User: The target is small ribosomal subunit protein bS6 from a bacterial endosymbiont of Pedicinus badii.

Target sequence: MYHYELVFMVHPDYSSKISKILDKYEKFILTNNGKIHRKEDWNRRQLAYSINNLKKAHYILMNFEIKEKNTILKIKKMLKMDSCIIRNIIIKNKKFTKGISPILKIKEEKKEQNTT

Starting minibinder: GLEEIAREVLEKFRNSPSPSSSFEIVRGDARASGTVRDGRITIRLSSGDESATFRARREDDDLVLTADVSSSDRSLVAASLLEDLDVLRRLLQ

Modelled complex:
Amino acid sequence: MYHYELVFMVHPDYSSKISKILDKYEKFILTNNGKIHRKEDWNRRQLAYSINNLKKAHYILMNFEIKEKNTILKIKKMLKMDSCIIRNIIIKNKKFTKGISPILKIKEEKKEQNTT
Amino acid sequence: GLEEIAREVLEKFRNSPSPSSSFEIVRGDARASGTVRDGRITIRLSSGDESATFRARREDDDLVLTADVSSSDRSLVAASLLEDLDVLRRLLQ
């Protein structure tokens, strides 16, 4: 099994389509005998730099595993054809660790600490 | 956390004119190193009892990224790498 982490940078005008985007990739992975370990909607986040004249983007995360290496190549092709996705990064992992992403936990604590 | 020190590593790479560089950053209990050598980027991060190593190389025209991680912060580091993909591609030319 091959373990991957995929982070999508979605144009903020398409925030209403996040569920549909996640479903598309989930269905593809499952159809190819993979497993989904995490799906997270990180909402809009401030970019460190302007990208395509945008100051924010909608981030989403998937952690998954696949049985065949060719499946990741197909996912890369799908990502290139998806006009809602500005950028993406795929990282191959040796092992998957379970749990909620720290960004979701930090959001709760920062809300108590900083009000802006 | 690991994201902030990872972003410092990426800023150091962004400002480097050399295709080969090495540096280390220390911020309290957080420590990071970045190395560009022989067409490979290695970023090592630690903070407290969490650690991560990210490696990037070019394979033809594709950027190949791998991670070896004992950290829940990996996803935030991946987000930082995504924002600086142009830096990674430049260093691996």

Reply: All structures and binding effects discussed here are computed, not measured.

User: The first candidate is D84V, in the binder's second helix, where the aspartate hydrogen-bonds to the target's Y49 and rests against it. How does valine fare?

Reply: It is strongly disfavored by the calculation, so the starting design remains the reference, the best so far. No reliable bound structure emerges, leaving no new contacts to inspect. A branched, nonpolar side chain may suit this spot beside the tyrosine poorly, and valine also tends to weaken helices.

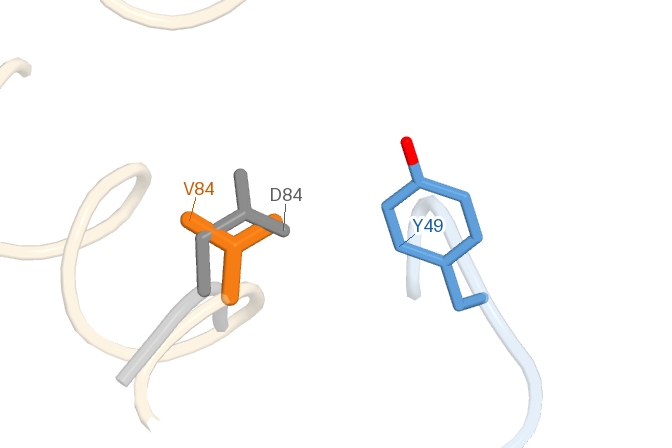
D84V beside the target's Y49, with the old side chain in gray, the new one in orange and target residues in blue. Here and below, any dashes link polar atoms that lie close in one sampled model; the text follows the consensus of the predictions, so the two can differ.

User: What about V69A? That loop valine has no lasting contact with the target.

Reply: This candidate is predicted to bind better and becomes the reference. A69 only grazes the target's K95, which hardly explains the gain. Perhaps a smaller side chain lets the loop settle more comfortably.

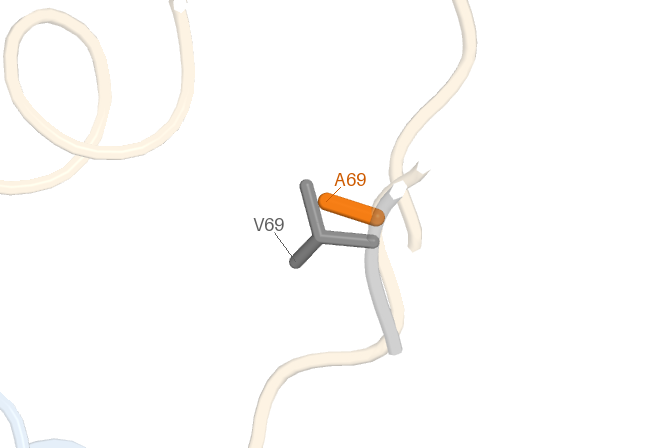
V69A, with no target residue near enough to draw.

User: Next is A67S/D84N. A67, in the binder's fifth strand, makes backbone hydrogen bonds with the target's K92 and K94, while D84 leans on the target's Y49.

Reply: The pair comes out ahead in the prediction, and both mutations join the reference. S67 keeps the same backbone bonds, and N84 brushes the target's Y49 and R87. The binder's E83 gains contact with the target's M9, and its L85 with I89. The second helix may sit better, but neither mutation can be credited alone.

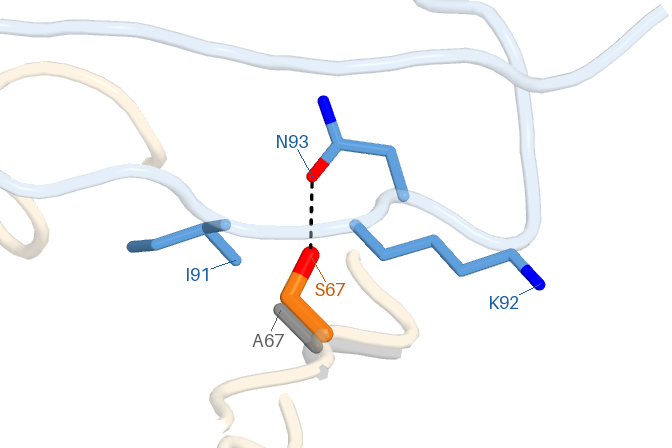
A67S with the target's I91, K92 and N93.

User: L76, in the second helix, lies against the target's P102 and I103. What happens with L76I?

Reply: It is predicted to bind worse, and leucine stays. I76 touches I103 but not P102, and a salt bridge appears between the binder's E3 and the target's R45. Isoleucine's branch close to the backbone could fit awkwardly here, though these contacts do not establish a cause.

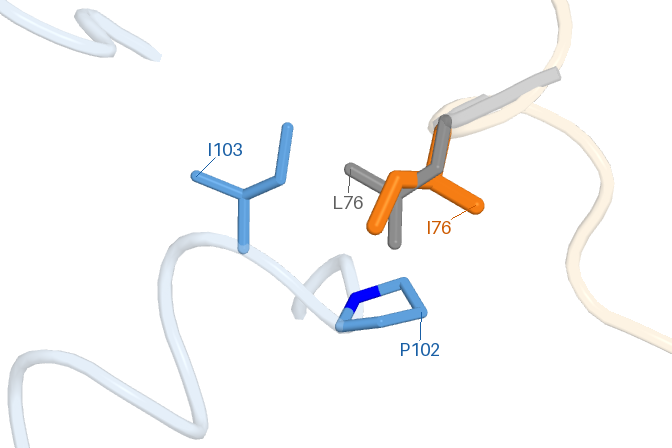
L76I with the target's P102 and I103.

User: And L85Y, further along that helix, where leucine meets the target's I89?

Reply: The calculation disfavors it, so the reference stands. Y85 still meets I89. The binder's E83 trades the target's M9 for L47, its D68 leaves K94, and its E3 pairs with R45. The bulky ring probably nudges the binder into a less suitable position.

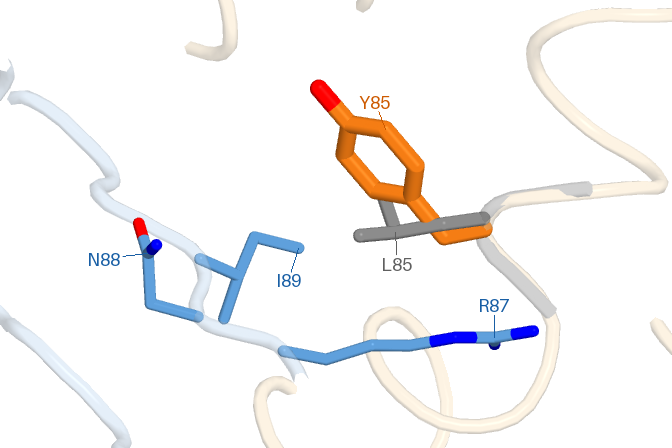
L85Y with the target's R87, N88 and I89.

User: N84 only lightly touches the target's Y49 and R87. How does N84M do?

Reply: It comes out behind in the prediction, and asparagine is retained. Methionine does settle against Y49, so covering that ring is apparently not enough. Taken with valine, this suggests that the position prefers a small polar side chain to a hydrophobic one.

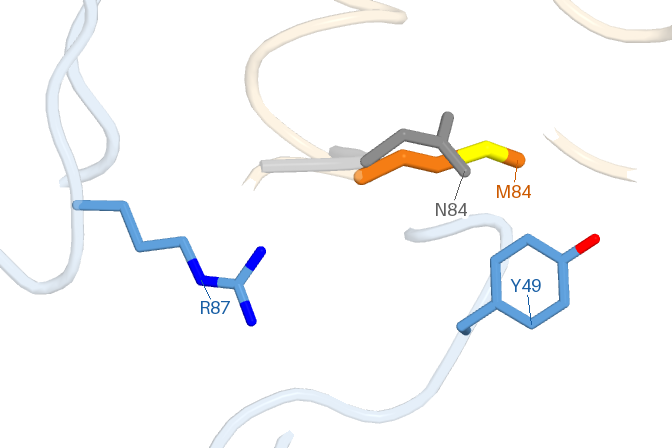
N84M with the target's Y49 and R87.

User: E8D/R27E changes the binder's first helix and first strand. Neither original residue is in steady touch with the target.

Reply: This candidate is predicted to bind worse and is set aside. Neither new residue engages the target, so the contacts offer no explanation. Aspartate is a poorer helix former than glutamate, and the charge reversal could disturb the binder's own surface, but the two effects cannot be separated.

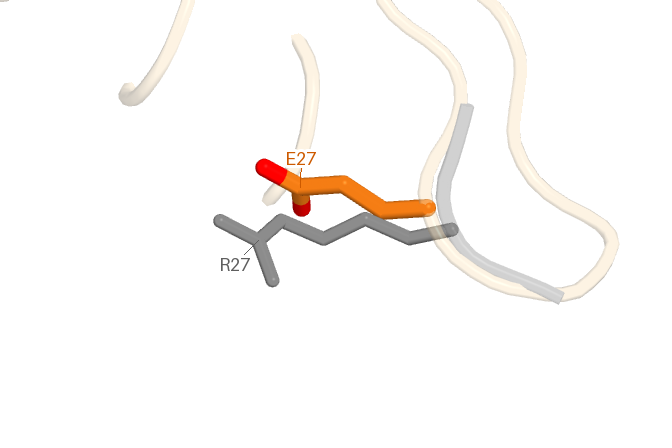
R27E, with the old binder overlaid on the new pose and no target residue close enough to draw.

User: L65, in the fifth strand, covers the target's I89 and I91 and forms a backbone hydrogen bond with K92. What does L65F do?

Reply: It is favored by the calculation and enters the reference. F65 keeps all those interactions, and its broader ring plausibly covers the two isoleucines more fully. The binder's L81 now reaches the target's I89 as L85 lets go, and its E11 hydrogen-bonds to Y49. The binder's D68 loses contact with the target's K94, and its S75 loses a hydrogen bond to R38.

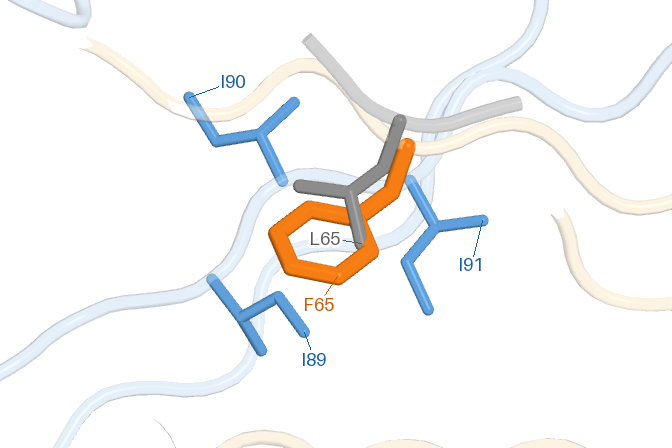
L65F with the target's I89, I90 and I91.

User: In the same strand, D62 forms a salt bridge with the target's K76. What about D62E?

Reply: The prediction is essentially level, so D62 stays. The longer glutamate reaches both K76 and K80 on the target. Salt bridges to flexible, exposed lysines often add little, because water already accommodates those charges well, which may be the case here.

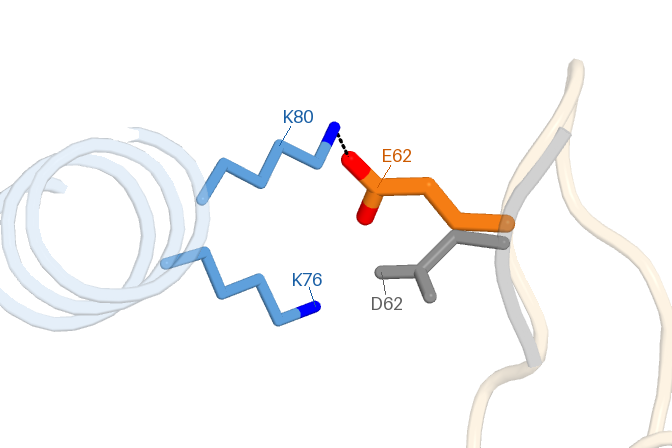
D62E with the target's K76 and K80.

User: L81, in the second helix, rests on the target's I89. How does L81V compare?

Reply: It is predicted to bind far worse, and leucine is kept. V81 still touches I89, but the binder's E11 loses its bond to the target's Y49, and its R74 leaves N93. A new salt bridge from the binder's D86 to the target's R87 does not compensate. Valine, shorter and less at home in a helix, probably underfills the hydrophobic center and shifts the surrounding packing.

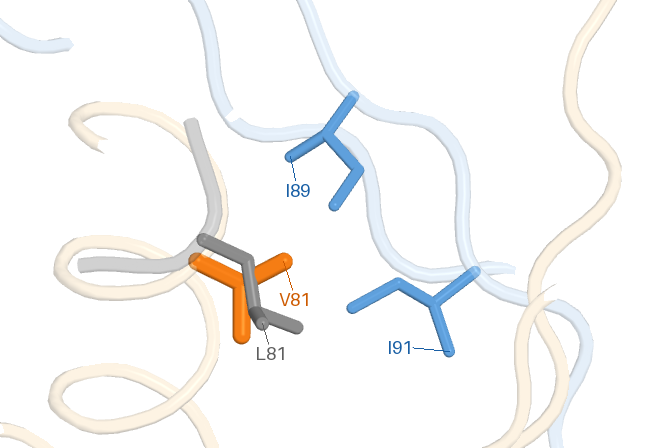
L81V with the target's I89 and I91.

User: Does I5V matter? That isoleucine in the first helix has no regular partner on the target.

Reply: The calculation neither favors nor disfavors it, and the reference is unchanged. V5 also stays clear of the target, while the binder's D68 regains contact with the target's K94. Losing a methyl group here seems to be tolerated.

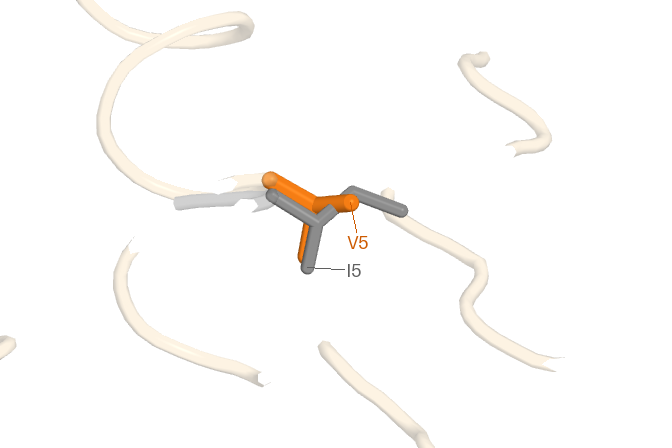
I5V, with no target residue within drawing range.

User: A79M/L85F alters the second helix. A79 sits against the target's W42 and Y59, and L85 now just skims R87, N88 and I89.

Reply: Together they come out behind in the prediction, and neither is kept. M79 extends to the target's R45 and I103 as well as W42 and Y59, and F85 lies on R87. However, the binder's S75 comes away from the target's L61, and its L76 from W42. The added bulk may prop the helix off the surface. The loss cannot be assigned to either mutation, though it echoes the result for tyrosine at 85.

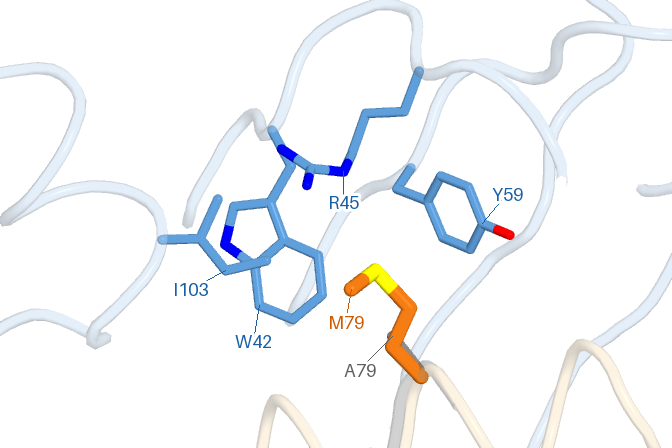
A79M with the target's W42, R45, Y59 and I103.

User: F54, in the binder's fourth strand, contacts the target's I91. What of F54Y?

Reply: It is predicted to bind about equally well, so phenylalanine remains. Y54 holds the contact with I91, suggesting that the ring matters more than the hydroxyl. Other changes may cancel: the binder's D68 meets the target's K94 and its R55 moves away from that like charge, while its R74 loses a salt bridge to E5 and its A79 leaves W42.

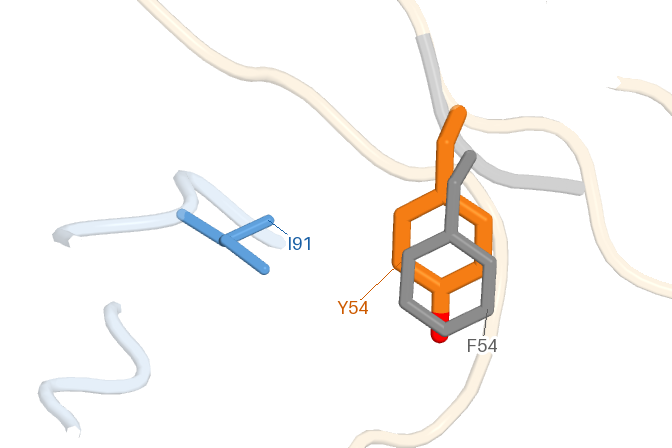
F54Y with the target's I91.

User: And D60G, at a binder loop position with no persistent target contact?

Reply: It comes out even in the prediction and is not carried forward. Glycine makes no contact either, and the loop presumably accepts the extra flexibility.

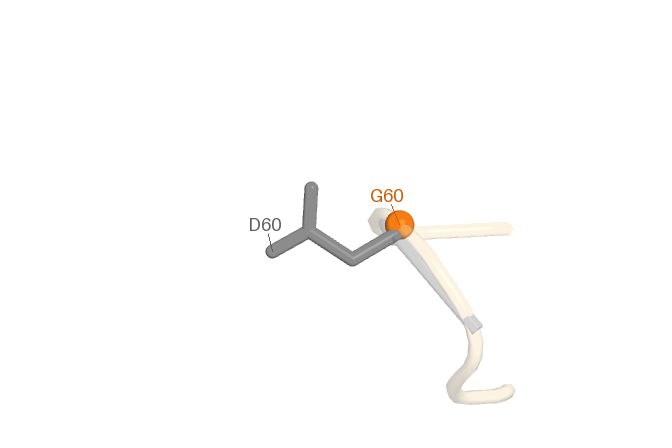
D60G, with no target residue near enough to show.

User: R14, in the first helix, lies against the target's Y49. What happens with R14F?

Reply: The calculation disfavors this candidate, leaving arginine in place. F14 finds no stable partner, and the binder's E11 loses its hydrogen bond to Y49. New links from the binder's E83 backbone to Y49 and from its D86 to the target's R87 do not make up the difference. Arginine's long, flexible side chain likely reaches the tyrosine where a rigid ring cannot.

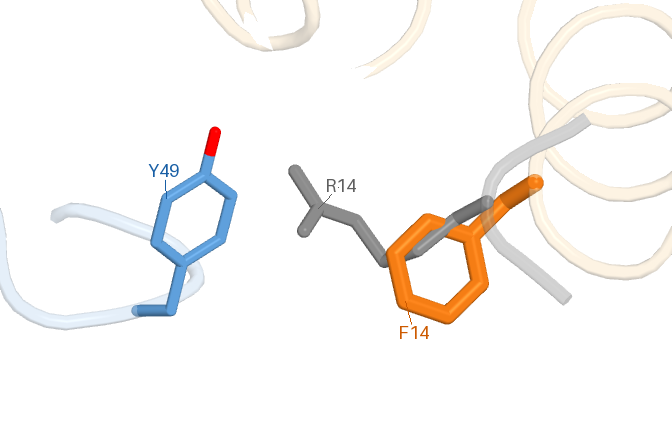
R14F with the target's Y49.

User: What about S72A/L76P? The binder's loop residue S72 has no steady contact, and L76 now rests on the target's W42.

Reply: Predicted binding is about the same, so the reference holds. Neither new residue stays in contact with the target, and the binder's L82 loses the target's F8. Salt bridges form from the binder's E3 and D73 to the target's R45 and R38, respectively, and may offset the losses. Proline is often tolerated near the start of a helix. The leucine's contacts thus seem dispensable, at least alongside S72A, so lost packing alone is unlikely to explain L76I.

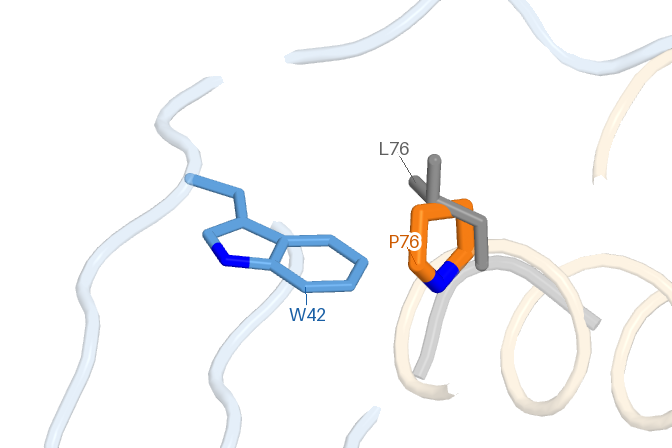
L76P with the target's W42.

User: Which design is best overall?

Reply: The one carrying L65F/A67S/V69A/D84N. It is predicted to bind far better than the starting design, with a confidently modelled interface.

Final sequence: GLEEIAREVLEKFRNSPSPSSSFEIVRGDARASGTVRDGRITIRLSSGDESATFRARREDDDLVFTSDASSSDRSLVAASLLENLDVLRRLLQ

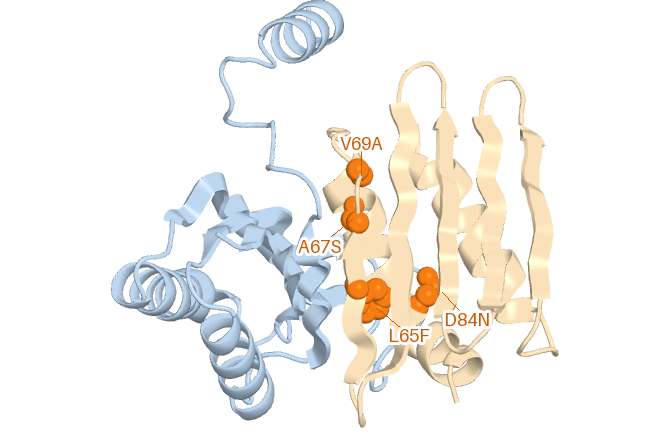
The final complex, with the target in pale blue, the binder in pale orange and side chains that differ from the start as orange spheres.

User: What does this target want from a binder?

Reply: The predictions favor hydrophobic cover for the target's I89 and I91, supplied by aromatic rings at binder positions 54 and 65 and leucine at 81. Beside that patch, binder residues 65 and 67 pair through their backbones with the target's K92 and K94, and alanine is preferred to valine at 69.

The second helix carries much of the rest, though several of its residues are untested. Its L82 nestles among the target's V7, F8, M9 and R87 through I89, its E83 hydrogen-bonds to Y59 and R87, its R74 and S75 engage E5, and its small A79 fits against W42 and Y59. Around the target's Y49, the predictions favor polar company from the binder's E11, R14 and N84.

They argue against valine at binder position 81, hydrophobic replacements at 84, aromatic rings at 14 or 85, and isoleucine at 76. An extra salt bridge at the edge brings no clear predicted gain.